Mutations in a minibinder against a Blattoidea RGS domain-containing protein

The binder covered a surface of helices and connecting loops on an RGS domain-containing protein from Blattoidea, where acidic side chains lay among polar and a few hydrophobic ones. All structures and outcomes here were computed, and no affinity was measured.

Target sequence: MAGCSSCEQGGNTSPENVRRWTDKLSNVLFSSTARQKFHDYLESRELEHGQRLLEFWEKCDTFLIQAEKSEHHKQGWRLRSPEKKARSPTGSGTTRQRHQKTTMKQEAQLIVQFAGSEINFDSAQMQALYTAVESGERGAIVKAIIEAKQTAAEMLEDEGYHEFCQYLLKKQGLLEDRK

Starting binder sequence: DSLAEIERRVRRLRRDLLEAADLFFAGDDSADSAFARIANSGEYSDLGREAARRVKRYLRRMEDRRGDPRIRDKIRKYITEQVRRAARLLLEEQ

Backbone model:
Amino acid sequence: MAGCSSCEQGGNTSPENVRRWTDKLSNVLFSSTARQKFHDYLESRELEHGQRLLEFWEKCDTFLIQAEKSEHHKQGWRLRSPEKKARSPTGSGTTRQRHQKTTMKQEAQLIVQFAGSEINFDSAQMQALYTAVESGERGAIVKAIIEAKQTAAEMLEDEGYHEFCQYLLKKQGLLEDRK
Amino acid sequence: DSLAEIERRVRRLRRDLLEAADLFFAGDDSADSAFARIANSGEYSDLGREAARRVKRYLRRMEDRRGDPRIRDKIRKYITEQVRRAARLLLEEQ
Repeated sequence: MAGCSSCEQGGNTSPENVRRWTDKLSNVLFSSTARQKFHDYLESRELEHGQRLLEFWEKCDTFLIQAEKSEHHKQGWRLRSPEKKARSPTGSGTTRQRHQKTTMKQEAQLIVQFAGSEINFDSAQMQALYTAVESGERGAIVKAIIEAKQTAAEMLEDEGYHEFCQYLLKKQGLLEDRK
Repeated sequence: DSLAEIERRVRRLRRDLLEAADLFFAGDDSADSAFARIANSGEYSDLGREAARRVKRYLRRMEDRRGDPRIRDKIRKYITEQVRRAARLLLEEQ
């Protein structure tokens, strides 16, 4: 079991973090600690649409990180030796890994299904996602998911972020008043 | 404001938003007027304005999909959420 320091998570809301997180939403989204606090806030306020948007953003982020790792692995050491093409390690572990891993297209399909069922993207955004996934092309899929991730972030501004900011500032102000 | 008064105001806001959404699904041109009436009502103040703005934006994004019955369920759920959000803010002002 992880340590009991989770009991003291209130101490992680330092004035410096409050300033950073209330400055802009991206500072929250790109911090796993801040995202967890934001999620907890949304849950406590029963802001379900904001929770779905944050979940969608995280699904997109995870997908994009995995897509980057896969691309990096293929292109690793190309600056060192062109001979990697002749001896590519792509064969090693592929059979066992393929049984346990979904394909990039399959992972993107799940993200698009989540968007269609849980998120209120307009028809142009949904069409872009559907078309990209249907194509099966890596570049098109990555681009469409980047754009959807950004749209979800923009929606979060109106679906709980500013209330979260007010919550953090009020909590900080109350702590300072009690010195 | 009494808790009973807040509850009555919240129930009326929910009903008004659902009626405006029904006009939207019917393709009725008066849907925009219905949302504007909620937003400008002195009865709901700024909370009605924000709820109406968010619900209207939500519907506009899904305008071309309004023939899907699952969208109707999503709208109803979202409206309930926005009304609860408004109610909490009213209670915090107490």

The 94-residue binder faced the target with helices 3 and 4. Each mutant was compared with the parent, the best design at that point, and only binder residues were mutated.

Arg61Ser/Arg85Gly replaced a helix 3 arginine that rested on target Met155 and a helix 4 arginine that touched Leu47 and formed salt bridges with Glu159 and Glu163. Predicted affinity decreased sharply. No reliable pose emerged, perhaps because both long cationic side chains were gone and glycine can destabilize a helix.

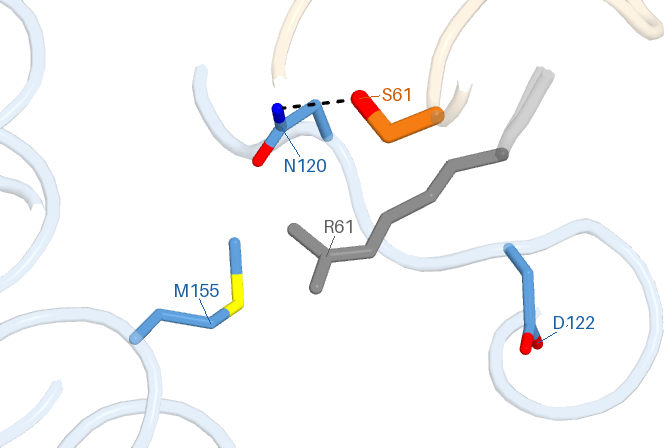
Arg61Ser beside target Asn120, Asp122 and Met155, with the old side chain gray, the new one orange and target residues blue. The close-ups each come from a single predicted structure, whose polar contacts are dashed; only those that persist from model to model count as bonds in the text.

Tyr58Ser/Arg65Tyr altered two helix 3 residues: Tyr58 lay against target His49 and Asn120, and Arg65 hydrogen-bonded to the Phe121 backbone. The mutant underperformed in silico. Tyr65 settled against target Ser123, but Ser58 only grazed Asn120, suggesting that serine was too small to replace the ring.

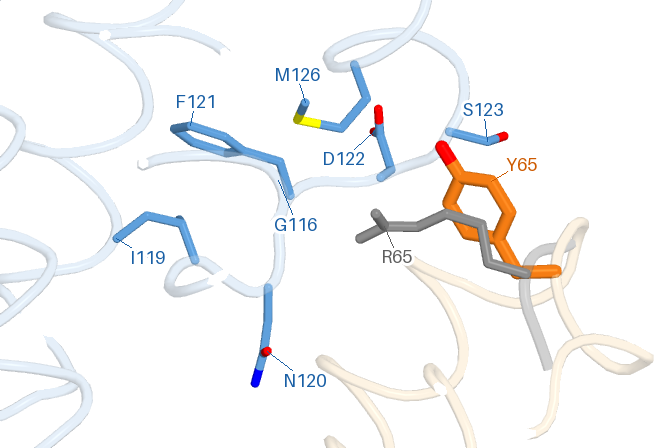
Arg65Tyr near target Phe121 and Ser123.

Tyr78Leu/Glu81Ala changed helix 4. Tyr78 packed against target His49 and hydrogen-bonded to Glu159, while Glu81 touched Leu47 and accepted hydrogen bonds from the Glu48 and His49 backbone. The pair was predicted to be severely damaging. Both new residues contacted Glu48, but neither side chain could hydrogen-bond, a likely cause of the loss.

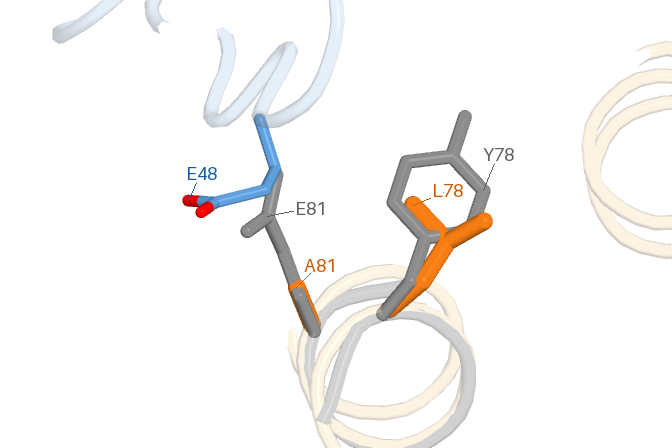
Tyr78Leu/Glu81Ala near target Glu48, with the old binder overlaid on the new pose.

Lys74Tyr/Tyr78Trp changed Tyr78 together with a helix 4 lysine that hydrogen-bonded to the backbone of target Gly116 and Ser117. This was expected to reduce affinity greatly. The binder could not be placed with confidence; the bulkier rings may have fitted these polar sites poorly.

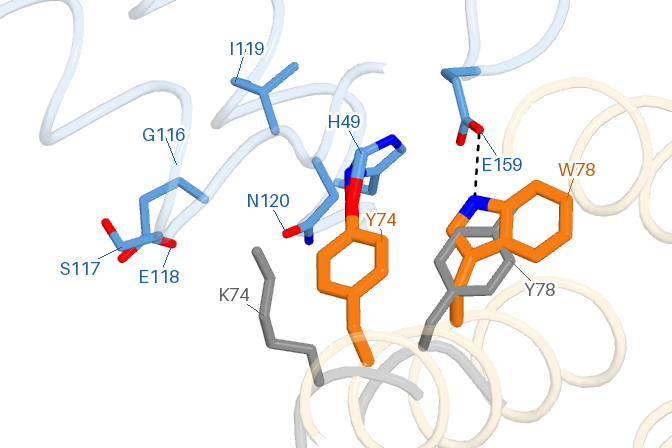
Lys74Tyr/Tyr78Trp near target His49, Gly116, Ser117 and Glu159.

Tyr58Thr/Glu81Thr put threonine at two positions that contacted target His49. Predicted affinity fell steeply. Thr58 touched only Asn120, and Thr81 touched Glu48 without the former backbone hydrogen bonds. These short, branched side chains probably lacked the necessary reach.

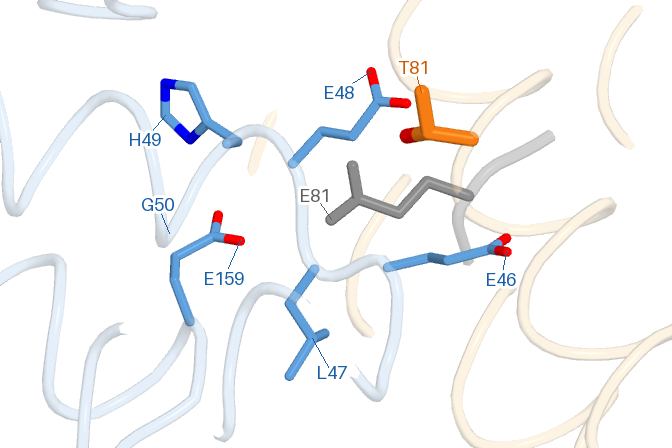
Glu81Thr beside target Leu47, Glu48 and His49.

Arg53Val/Arg54Ile removed two helix 3 arginines that formed salt bridges with target Asp158. The change was predicted to be tolerated, with about the parent's affinity, and was not retained. Val53 made no steady contact, while Ile54 leaned on Asp158. Binder Arg57 still paired with that aspartate, which may have made the other charges redundant.

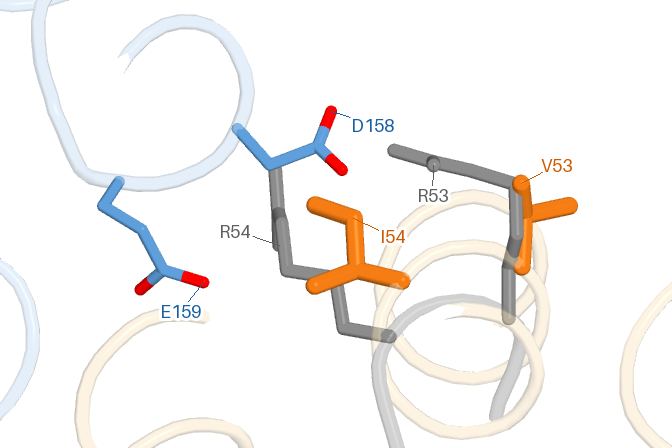
Arg53Val/Arg54Ile near target Asp158 and Glu159.

Arg65Leu/Arg84Lys replaced the hydrogen-bond donor to target Phe121 and a helix 4 residue that only brushed Glu46. Predicted affinity was essentially unchanged, and the parent was kept. Leu65 had no lasting contact and Lys84 remained marginal, so the Phe121 hydrogen bond appeared dispensable.

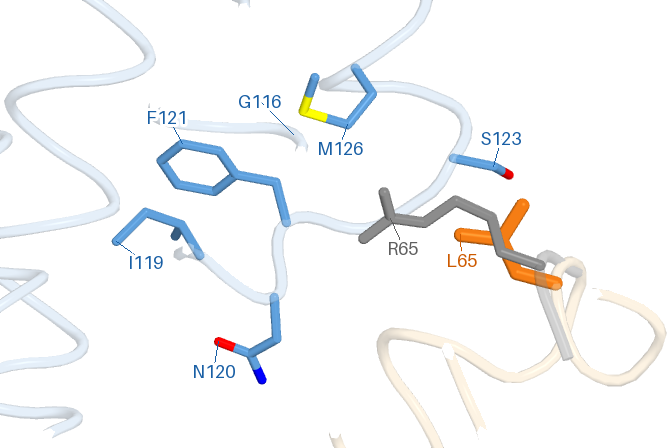
Arg65Leu near target Phe121 and Ser123.

Lys77Asn/Tyr78Arg changed a helix 4 lysine paired with target Glu48 and the tyrosine spanning His49 and Glu159. The mutant underperformed badly in silico. Asn77 lost contact, although Arg78 lay against His49 and formed a salt bridge with Glu159. That new pair evidently did not compensate for losing the ring, the Glu48 bridge or both.

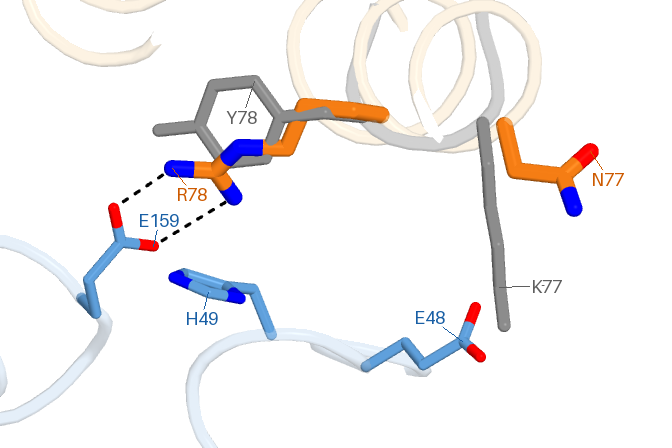
Lys77Asn/Tyr78Arg with target Glu48, His49 and Glu159.

Arg61Glu/Arg65Phe replaced the arginines contacting target Met155 and Phe121. A large decrease in affinity was predicted. No dependable pose was found. Since position 65 had tolerated leucine, the likelier cause was Glu61, which would put negative charge near target Asp122.

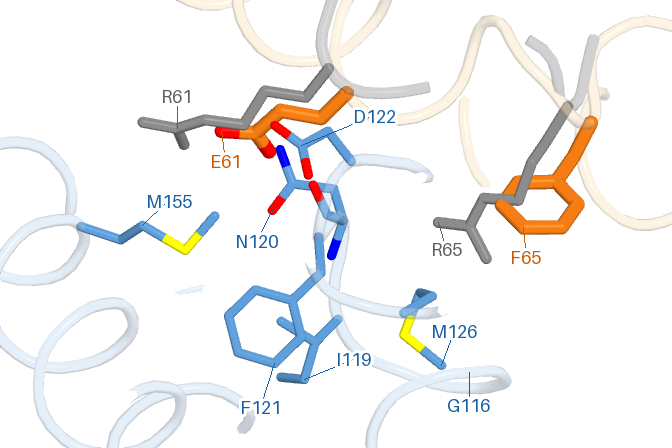
Arg61Glu/Arg65Phe overlaid on the parent's pose, near target Phe121, Asp122 and Met155.

Tyr58His/Arg88Asp changed the ring against target His49 and Asn120, and a helix 4 arginine that bridged to Glu46 and hydrogen-bonded to the Arg45 backbone. This was predicted to be highly damaging. Yet His58 kept both packing partners and gained a hydrogen bond to Asn120, and Asp88 paired with Arg45. Losing the Arg88 interactions may have mattered, but the contacts did not clearly explain so large an effect.

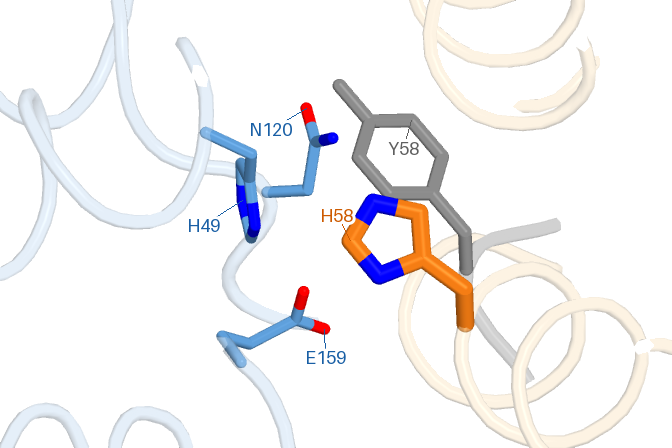
Tyr58His with target His49, Asn120 and Glu159.

Gly42Pro/Arg65Tyr combined a change at a loop glycine lacking steady target contact with replacement of the arginine bonded to target Phe121. Predicted affinity increased, and this mutant became the parent. Tyr65 and binder Asp64 both packed against target Ser123, while Pro42 stayed out of contact. The added packing or a stiffer loop may have helped. The result also suggested that Ser58 had been the liability in Tyr58Ser/Arg65Tyr.

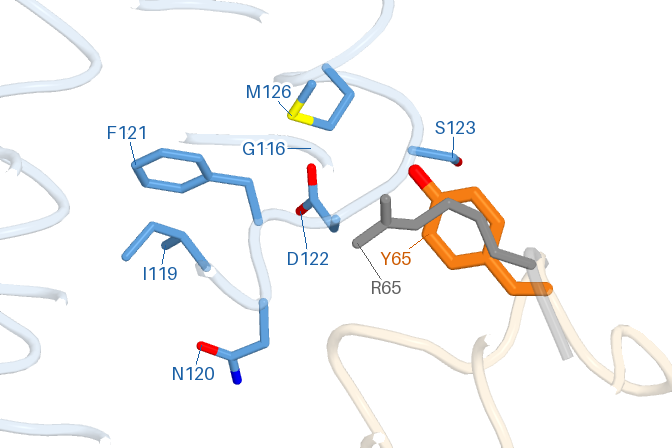
Arg65Tyr near target Phe121, Ser123 and Met126.

Arg61Val/Leu89His replaced Arg61, which now lay against target Asn120, Asp122 and Met155, and a helix 4 leucine that skimmed Arg45 and Glu163. The pair was expected to reduce affinity substantially. The binder adopted a different pose, with Val61 against target His162, Glu163 and Gln166 and His89 hydrogen-bonded to Glu154. Arg61 may have helped to fix the original orientation.

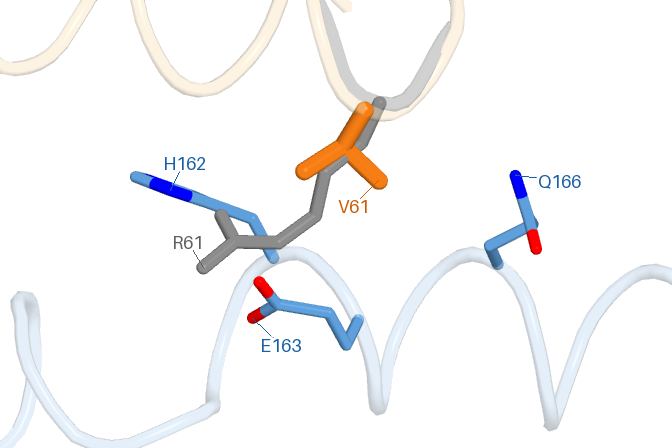
Arg61Val near target His162, Glu163 and Gln166, with the old binder overlaid on the new pose.

Arg61Tyr/Glu81His introduced rings in place of that same arginine and the glutamate bonded to the target's Glu48 and His49 backbone. Predicted affinity dropped sharply. The placement was unreliable, possibly because rigid rings could reproduce neither the flexible cation nor the carboxylate.

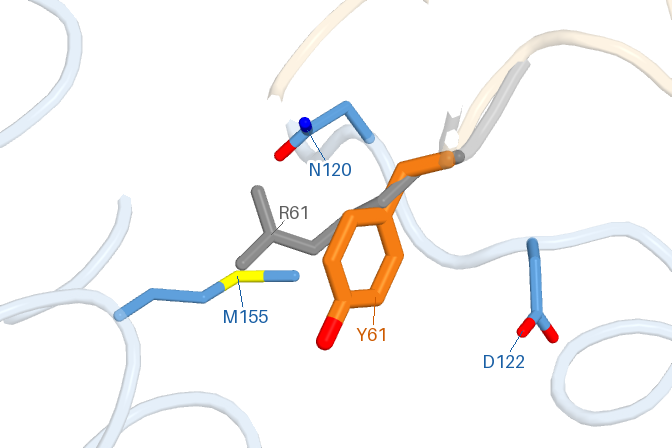
Arg61Tyr overlaid on the parent's pose, near target Asn120, Asp122 and Met155.

Tyr58Phe/Lys74Ala removed the hydroxyl from the ring against target His49 and Asn120, and truncated the lysine now bonded to the Gly116 and Ile119 backbone. The mutant greatly underperformed the parent in silico. It had no well-defined pose. Loss of the lysine's hydrogen bonds was a plausible cause, though the hydroxyl could also have mattered.

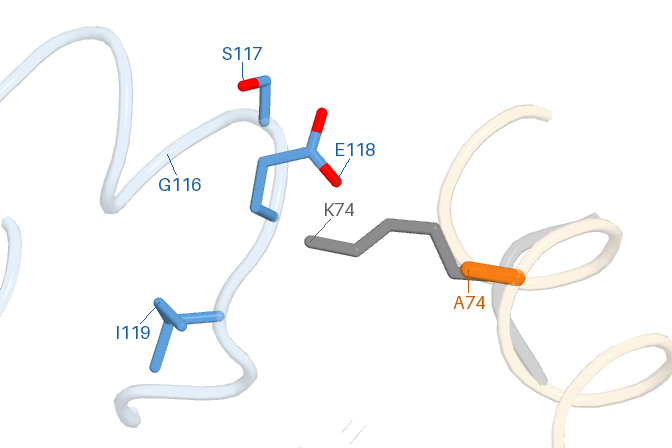
Lys74Ala overlaid on the parent's pose, beside target Gly116 to Ile119.

Arg9Glu/Glu92Asp reversed a helix 1 charge with no steady target contact and shortened a helix 4 glutamate paired with target Arg45. The combination was predicted to be advantageous and was carried forward. Asp92 kept the salt bridge, and Glu9 remained out of contact. Binder Arg88 now packed against target Arg45 and Glu46, and the Tyr58 backbone hydrogen-bonded to Asn120. The fit may have tightened, but neither mutation could be credited alone.

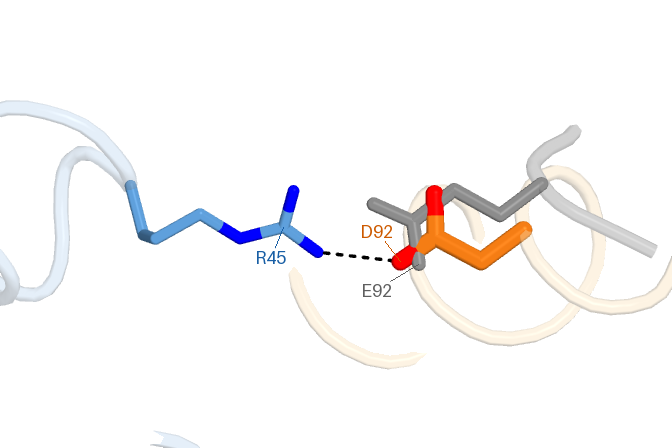
Glu92Asp with target Arg45.

Tyr58Asp/Lys74Arg changed the tyrosine against target His49 and Asn120 and the lysine bonded to Gly116 and Ile119. Predicted affinity decreased greatly. No credible pose was obtained. Arginine preserved the charge but may have fitted poorly, while aspartate replaced a ring with negative charge facing an acidic surface.

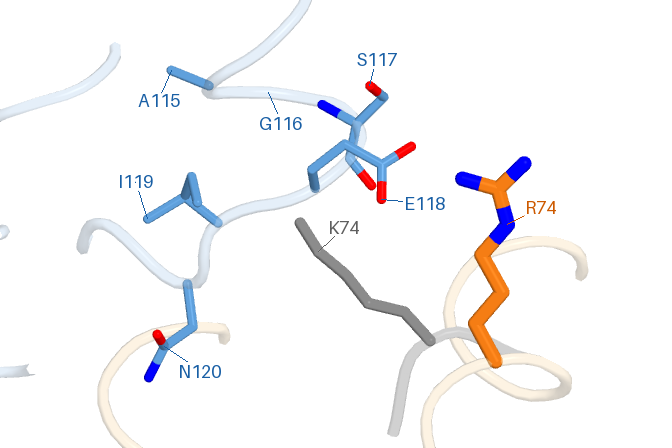
Lys74Arg overlaid on the parent's pose, beside target Ala115 to Asn120.

The best design overall carried Arg9Glu/Gly42Pro/Arg65Tyr/Glu92Asp. It outperformed the starting binder in silico, and its interface was modelled with confidence.

Final binder sequence: DSLAEIEREVRRLRRDLLEAADLFFAGDDSADSAFARIANSPEYSDLGREAARRVKRYLRRMEDYRGDPRIRDKIRKYITEQVRRAARLLLDEQ

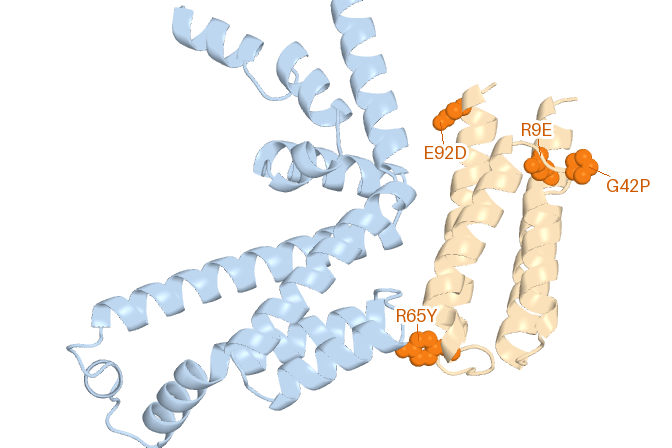
The final complex, with the target pale blue, the binder pale orange and side chains that differ from the start as orange spheres.

The predictions favored keeping binder Tyr58 against target His49 and Asn120, Tyr78 against His49 and Glu159, the long cationic Arg61 across Asn120 and Met155, and the Glu81 carboxylate at the Glu48 and His49 backbone. Every mutant altering one of these underperformed, although each carried a second mutation. With less evidence, they favored Lys74 at the backbone of target Gly116 and Ile119, and positive residues at binder positions 77, 85 and 88 facing target Glu48, Glu163 and Glu46, respectively. Tyr65 against target Ser123 and Asp92 against Arg45 accompanied the predicted gains, while binder positions 53, 54, 65 and 84 tolerated change. The predictions argued against shrinking the central side chains, introducing new rings at positions 61, 74, 78 or 81, and placing acidic residues at positions 58, 61 or 88.